The target is a bacterial SnoaL-like domain-containing protein.

Target sequence: MPPEDIVAGQLAAYNRRDLEQFLSYYADPVRLCSFPSGEELADLSGPAFRPRYQALFESSPNLRATVSSRITLGDIVIDEELVTGFMGDRTIQAVAIYQVGPDKIERVWFVDRGLAARDQRREEQQ

Starting nanobody, numbered sequentially along the chain: QVQLQESGGGLVQPGGSLRLSCAASGFTLNDFDMSWVRQAPGEGREWVSYILARGTKGYYADSVKGRFTIARDNVKNTLYLLMDSLKSDDTAVYYCARGSKFPKGYDSETGKVVWGQGTQVTVSS

Computed backbone of the complex, before any changes:
């Protein structure tokens, strides 16, 4: 199955809030990390993966992610996403980088453009 | 200003119980997702438990499920971790944390992680 079809499959399950089908697209364990630091997100990776997405789906009856931009190269898929209905009525933007194995997503990086870069710029400008 | 202070750690025998407290100041605890994370000597941080903003349902790592309970007291603005049936593998510094990265991004205003200084739990015979 092409990497982009696996990523599209988990997105469709996400938009149905179908936890078991969503999880079925991911390796066990899957590693979720911040980009560019590479720091593993202990609150999302490994044993946290199922309960955090369960909490998200239960709290977000109108959850909807749309992809505005997709880049595919080899086993890498990069999605620019707009997510609405997030944790109630929040809207968030995300860039997710997926590393896709033969049939499952093995690793994800979420682009962390805000905290570290903004805090460092603020410190340097002072 | 925004601070978290853990307490209630100590030395306990295997099979024993402890209650950890995390007093929050500078913000309303119920408005934020809250976590417990632990770090054993020479190891990375390991997620333990999670509770959503305004929620009552706790979520747990498999290693502690059935033994630990996360709870929130909104009157005292305090998060708790009730630990039962403690094992030597539970020996660690325990941190509470406000916020974490959410699946598929985060809100930069609410996505900042605030950590306490930790409380030591030692399970030893």
């Amino acid at each position: 199955m092409p990497p982009e079809d696996i990523v599209a499959g988990q997105l469709a399950a996400y938009n149905r809030r179908d936890l078991e089908q969503f999880l079925s697209y991911y390796a066990d364990p899957v590693r979720l990390c911040s980009f560019p630091s590479g720091e593993e997100l202990a609150d999302l990776s490994g044993p946290a993966f199922r309960p955090r997405y369960q909490a998200l789906f239960e709290s977000s009856p109108n959850l909807r992610a749309t992809v505005s931009s997709r880049i595919t190269l080899g086993d890498i898929v990069i999605d620019e996403e707009l997510v609405t209905g997030f944790m109630g009525d929040r809207t968030i933007q995300a860039v997710a980088i997926y590393q896709v194995g033969p049939d499952k997503i093995e690793r994800v990086w979420f682009v962390d453009r805000g905290l570290a870069a903004r805090d460092q710029r603020r410190e340097e400008q002072q | 200003q925004v601070q978290l202070q853990e307490s209630g750690g100590g030395l306990v025998q295997p099979g024993g119980s402890l209650r950890l407290s995390c007093a929050a100041s500078g913000f309303t605890l119920n408005d934020f997702d809250m976590s417990w994370v632990r770090q054993a000597p020479g190891e990375g941080r390991e997620w333990v438990s999670y509770i959503l903003a305004r929620g009552t349902k706790g979520y747990y790592a498999d290693s502690v499920k059935g033994r630990f309970t996360i709870a929130r007291d909104n009157v005292k603005n305090t998060l708790y971790l009730l630990m039962d049936s403690l094992k030597s593998d539970d020996t660690a510094v325990y941190y509470c944390a406000r916020g974490s990265k959410f699946p598929k991004g985060y809100d930069s205003e609410t996505g900042k992680v605030v950590w306490g200084q930790g409380t030591q739990v030692t399970v030893s015979s």

Nothing here comes from an assay: the structures and all effects on binding are a model's predictions.

The first round pairs Leu52Val in the binder's CDR2 with Pro103Lys in CDR3. Leu52 rests against target Ala55 and Met87, and Pro103 against target Leu44, Tyr53 and Leu56. Predicted binding is essentially unchanged, so the starting design stays. The variant cannot be placed reliably on the target, leaving no contacts to explain the result.

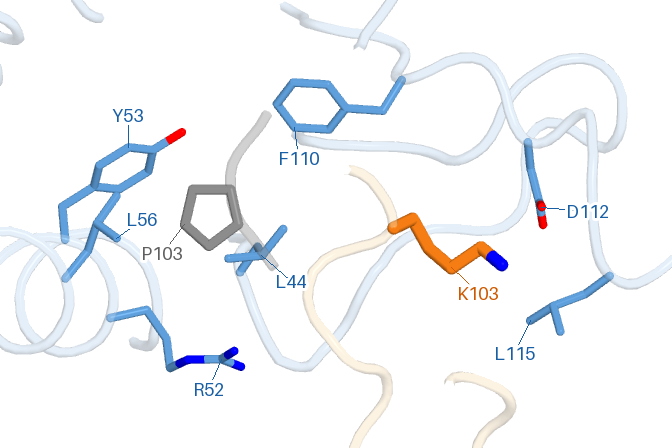
Pro103Lys overlaid on the earlier pose near target Leu44, Tyr53 and Leu56, with the old side chain gray, the new one orange and target residues blue. Throughout, dashed lines are the polar contacts of just the one model drawn; the description keeps to bonds found in a majority of the models.

Next comes Phe102Trp, at a CDR3 ring that touches target Phe86 and Met87. The predicted effect is neutral, and Phe102 stays. Tryptophan keeps both partners and adds target Arg52 and Leu56, but binder Leu52 loses Met87, so gains and losses may cancel.

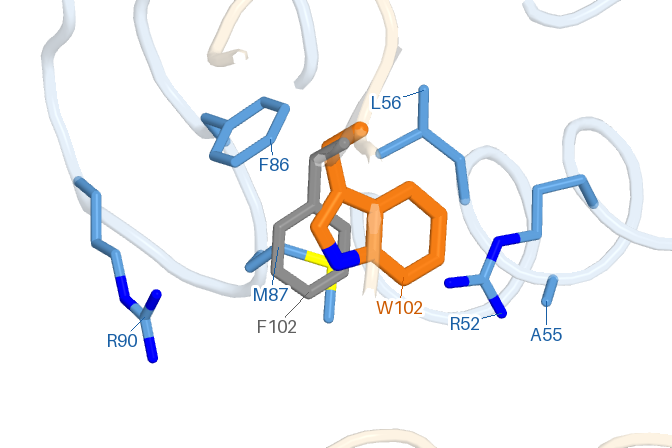
Phe102Trp among target Arg52, Leu56, Phe86 and Met87.

Gly105Met adds a side chain where CDR3 only grazes target Ile92, Gln93 and Ala94. It makes no real difference to predicted binding and is dropped. Methionine reaches target Phe86 and Ile92, and binder Asp107 gains target Arg113 and Gly114. A lost hydrogen bond between binder Ser100 and target Asp43 may offset these additions.

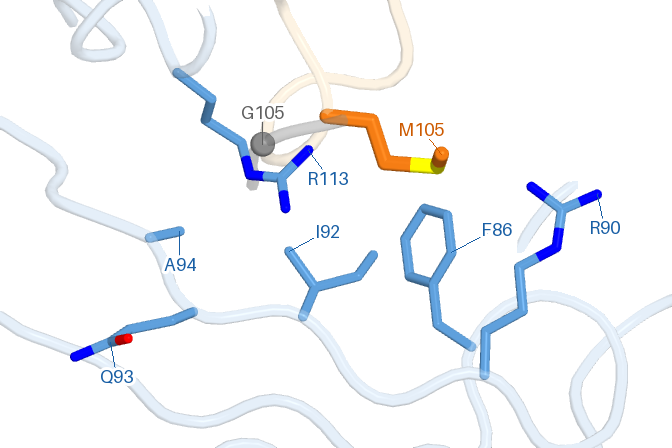
Gly105Met beside target Phe86, Ile92, Gln93 and Ala94.

Round four combines Tyr59Gln and Lys112Trp. In CDR2, Tyr59 lies along target Pro51, Gln54 and Ala55 and hydrogen-bonds to Glu58; in CDR3, Lys112 sits near the similarly charged target Arg118. The pair is predicted to weaken binding and is discarded. No dependable pose emerges. Removing a ring from the target's helix could be costly, but neither substitution is tested alone.

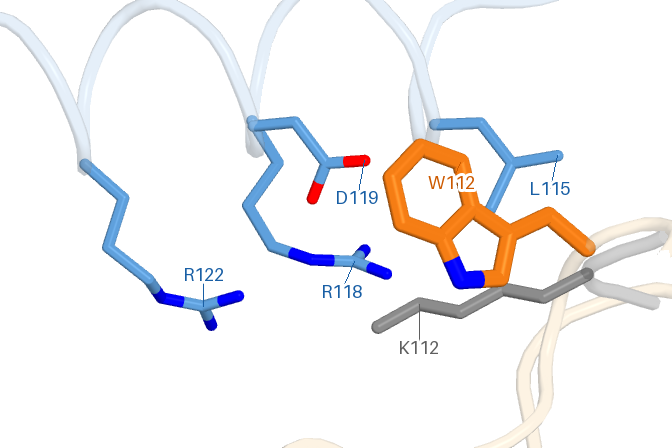
Lys112Trp overlaid on the earlier pose near target Leu115, Arg118 and Asp119.

Lys101Tyr replaces a CDR3 lysine that touches target Leu41 and forms a salt bridge with target Asp112. The predicted effect is positive, making this the best design so far. Tyrosine only brushes target Arg52 and Phe86, so its contacts do not explain the gain.

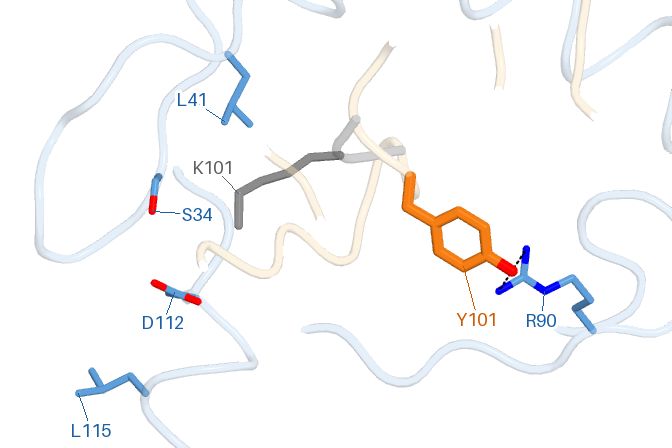
Lys101Tyr with target Ser34, Leu41, Arg90 and Asp112.

With Tyr101 carried forward, Tyr50Gln changes a CDR2 residue that leans on target Arg52. This is predicted to weaken binding greatly, and Tyr50 stays. The variant's placement is uncertain, but a flexible amide may be a poor replacement for the broad aromatic surface against which an arginine can lie.

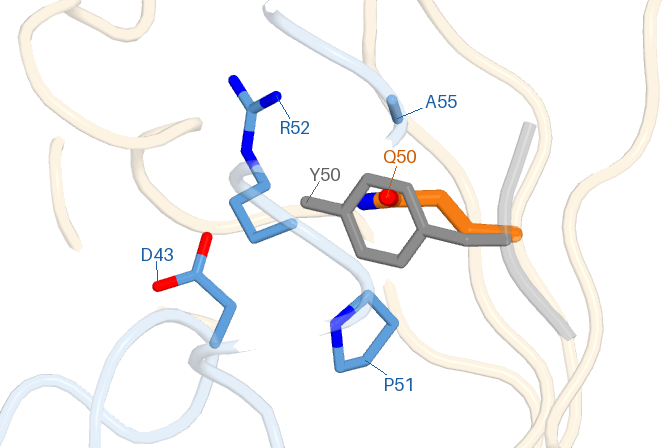
Tyr50Gln overlaid on the earlier pose near target Pro51 and Arg52.

Round seven makes two CDR3 substitutions, Gly99Phe and Lys112Arg. In the best design so far, Gly99 grazes target Asp43 and Lys112 grazes target Glu39. Together they have a negative predicted effect, and neither is kept. Phenylalanine meets Asp43, arginine finds no lasting partner, and binder Asp107 gains target Arg113. The rigid ring may fit awkwardly, though these contacts establish no cause.

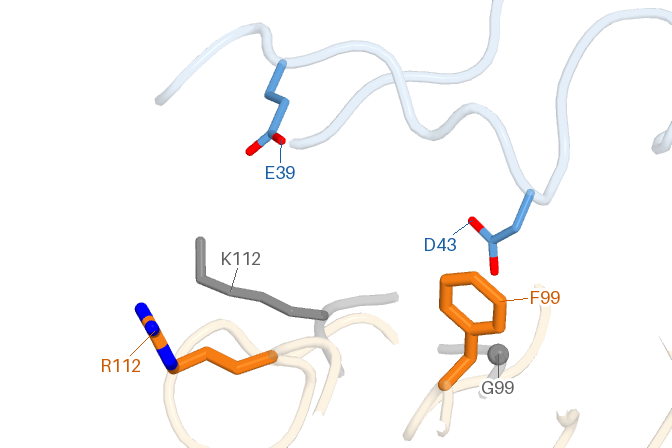
Gly99Phe and Lys112Arg with target Glu39 and Asp43.

Tyr106His alters a CDR3 ring that at this stage makes only glancing contact with target Arg113. Binding is predicted to weaken, so tyrosine remains. Histidine just skims target Arg90, and such faint contacts leave the loss unexplained.

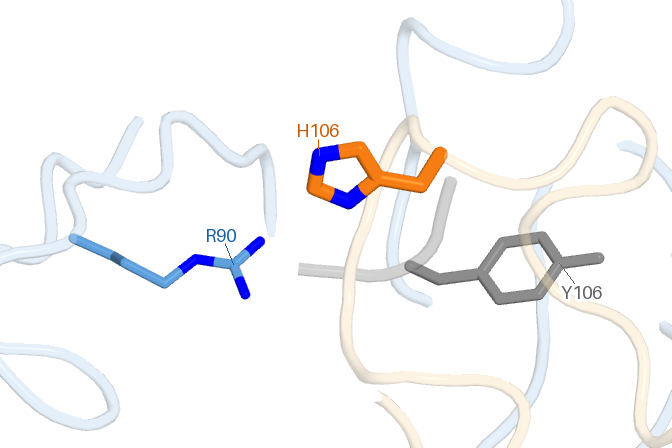
Tyr106His near target Arg90, with the earlier binder overlaid on the new pose.

Pro103Val revisits the CDR3 proline, which now rests on target Leu44. The predicted effect is negative, and Pro103 is retained. There is no trustworthy pose to interpret. Since lysine was tolerated here alongside Leu52Val, proline may not be essential; valine's branching next to the backbone might suit this loop poorly.

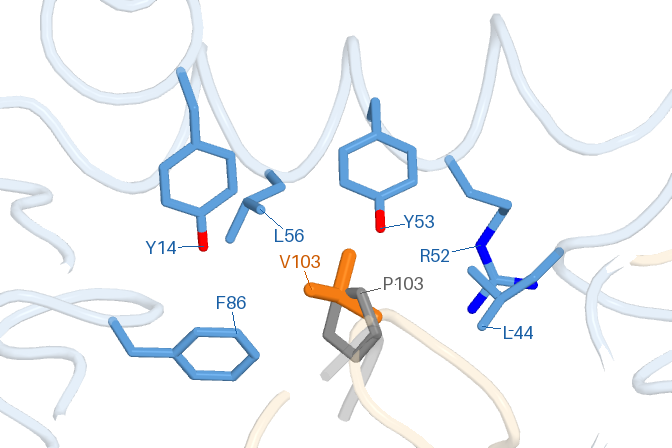
Pro103Val among target Leu44, Tyr53, Leu56 and Phe86.

Round ten brings Gly99Leu and Val113Leu, at opposite ends of CDR3. Gly99 scarcely reaches target Asp43, while Val113 sits against it. The pair is predicted to strengthen binding, and both enter the best design so far. Leu99 contacts target Asp43 and Arg52, and Leu113 covers target Ala42 and Asp43. The binder also shifts: its Ser100 backbone hydrogen-bonds to Arg52, its Tyr101 meets target Ile92, and its Pro103 meets target Leu56. The leucines may seat the loop better by filling space, but their separate shares are unknown.

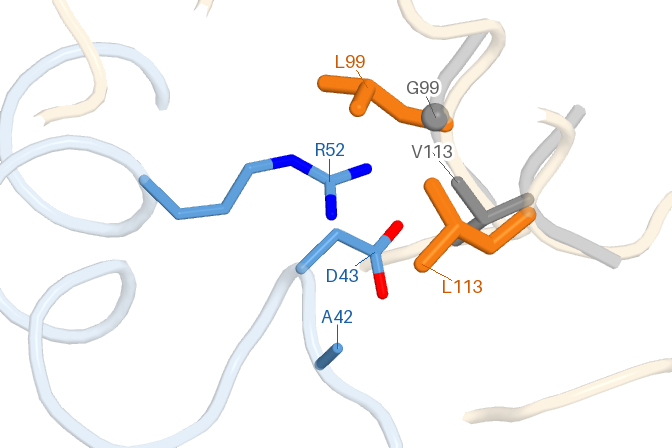
Gly99Leu and Val113Leu beside target Ala42, Asp43 and Arg52.

Tyr101Lys restores the original CDR3 residue, where tyrosine now touches target Phe86, Ile92 and Arg113. Predicted binding holds about level, and Tyr101 stays. Lysine has no stable contact. Elsewhere, binder Lys57 gains a salt bridge to target Glu58, binder Phe102 and Pro103 repack, and binder Lys104 loses its hydrogen bond to target Tyr98. Tyrosine's earlier advantage therefore seems to depend on the surrounding loop and pose.

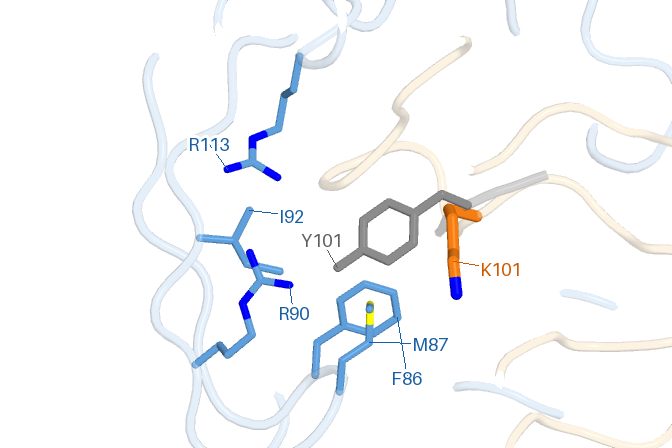
Tyr101Lys with target Phe86, Ile92 and Arg113.

Glu109Lys reverses the charge of a CDR3 residue that touches target Gly114 and forms a salt bridge with target Arg118. Its predicted effect is positive, and it joins the best design so far. Lysine stays against Gly114 and adds a hydrogen bond to that residue's backbone. This bond may be worth more than the salt bridge, since charge pairs often contribute little when exposed to water.

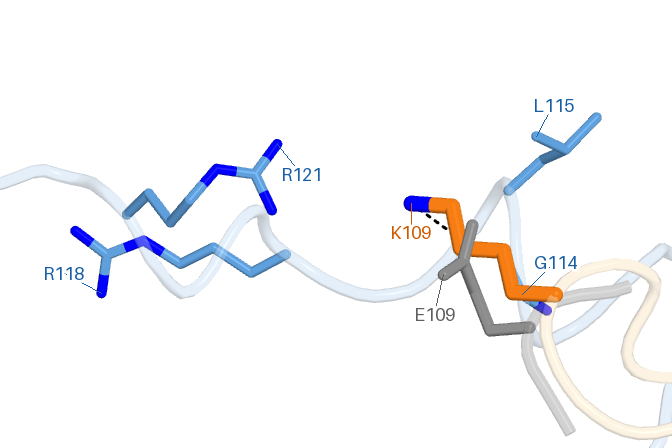
Glu109Lys near target Gly114, Leu115 and Arg118.

Round thirteen couples Leu52Ile in CDR2 with Tyr106Asp in CDR3. Leu52 now contacts target Ala55 and Ser59, while Tyr106 lies against target Ser34, Leu41 and Asp112 and shares a backbone hydrogen bond with target Arg113. The combination is predicted to weaken binding and is set aside. Isoleucine only brushes leucine's partners, and aspartate holds no steady contact. The pose shifts, with gains and losses that include binder Lys104 leaving target Tyr14. Losing the tyrosine is a plausible cause, consistent with the histidine result, although Leu52Ile may contribute.

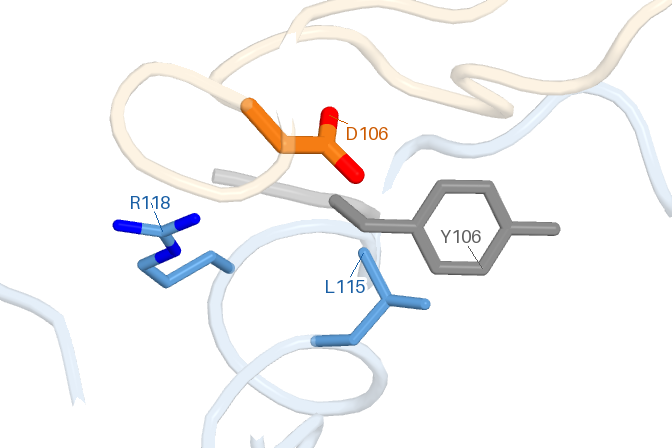
Tyr106Asp near target Leu115 and Arg118, with the earlier binder overlaid on the new pose.

Ser100Glu changes a CDR3 serine whose side chain hydrogen-bonds to target Asp43 and whose backbone bonds to target Asp43 and Arg52. The predicted effect is strongly negative, so serine stays. No reliable pose is found. Glutamate probably crowds this site and brings a repelling negative charge close to Asp43.

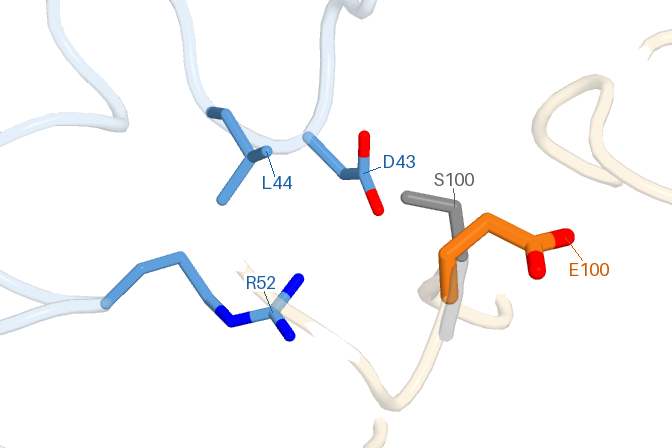
Ser100Glu beside target Asp43, Leu44 and Arg52.

Ser108Ala removes the hydroxyl from a CDR3 residue that hydrogen-bonds to target Asp112 through both side chain and backbone. It is predicted to weaken binding and is not adopted. Alanine makes no lasting contact, and binder Tyr106, Asp107 and Lys109 lose interactions with target Arg113 or Gly114. The serine appears to hold this whole stretch in place.

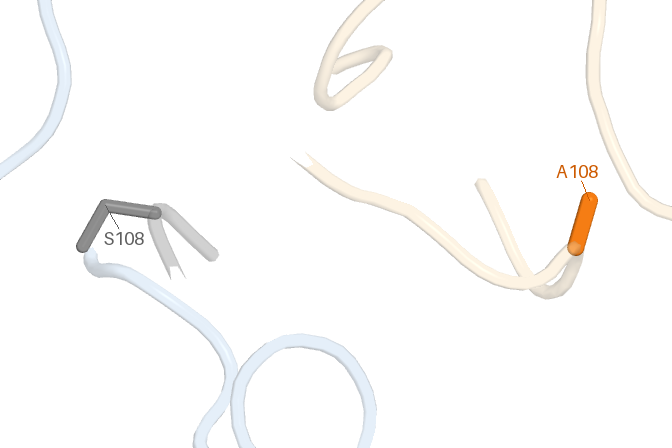
Ser108Ala, with the earlier binder overlaid on the new pose and no target residue close enough to show.

The best design overall carries Gly99Leu, Lys101Tyr, Glu109Lys and Val113Leu. It is predicted to bind far better than the starting nanobody, with moderate confidence in the modelled interface.

Final sequence: QVQLQESGGGLVQPGGSLRLSCAASGFTLNDFDMSWVRQAPGEGREWVSYILARGTKGYYADSVKGRFTIARDNVKNTLYLLMDSLKSDDTAVYYCARLSYFPKGYDSKTGKLVWGQGTQVTVSS

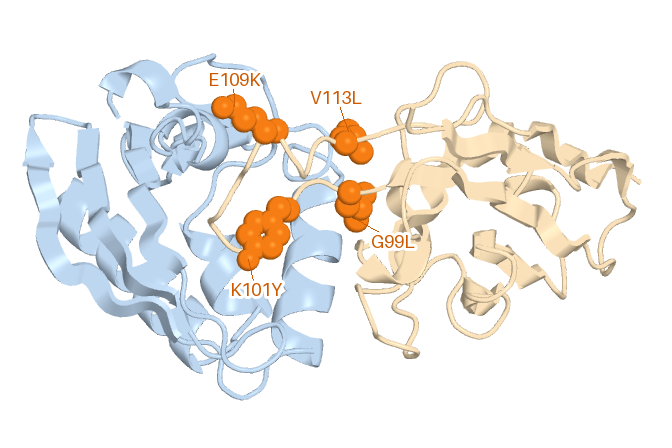
The final complex, with the target pale blue, the binder pale orange and the substituted side chains as orange spheres.

Against this target, the predictions favor a binder that closely surrounds target Asp43 and Arg52. That means a small hydrogen-bonding serine at binder position 100, an aromatic ring at 50, and leucines at 99 and 113, which are supported only as a pair. Binder Trp47 also covers Asp43 and binder Asp33 forms a salt bridge with Arg52, though neither is varied.

The target's hydrophobic surface around Leu44, Tyr53, Leu56, Phe86 and Ile92 takes the rings of binder Tyr101, Phe102 and Pro103, with some latitude at 101 and 102. Binder Lys104, also unvaried, pairs with target Glu81, while binder Leu52 and Tyr59 cover the helix around target Ala55. Along target Asp112 to Gly114, the predictions favor tyrosine at binder position 106, a serine hydroxyl at 108 and lysine at 109.

The substitutions most disfavored in the predictions are glutamate at binder position 100 and glutamine at 50, followed by valine at 103, histidine at 106 and alanine at 108. Tyr59Gln with Lys112Trp, Gly99Phe with Lys112Arg, and Leu52Ile with Tyr106Asp are disfavored as pairs, with no verdict on their individual members.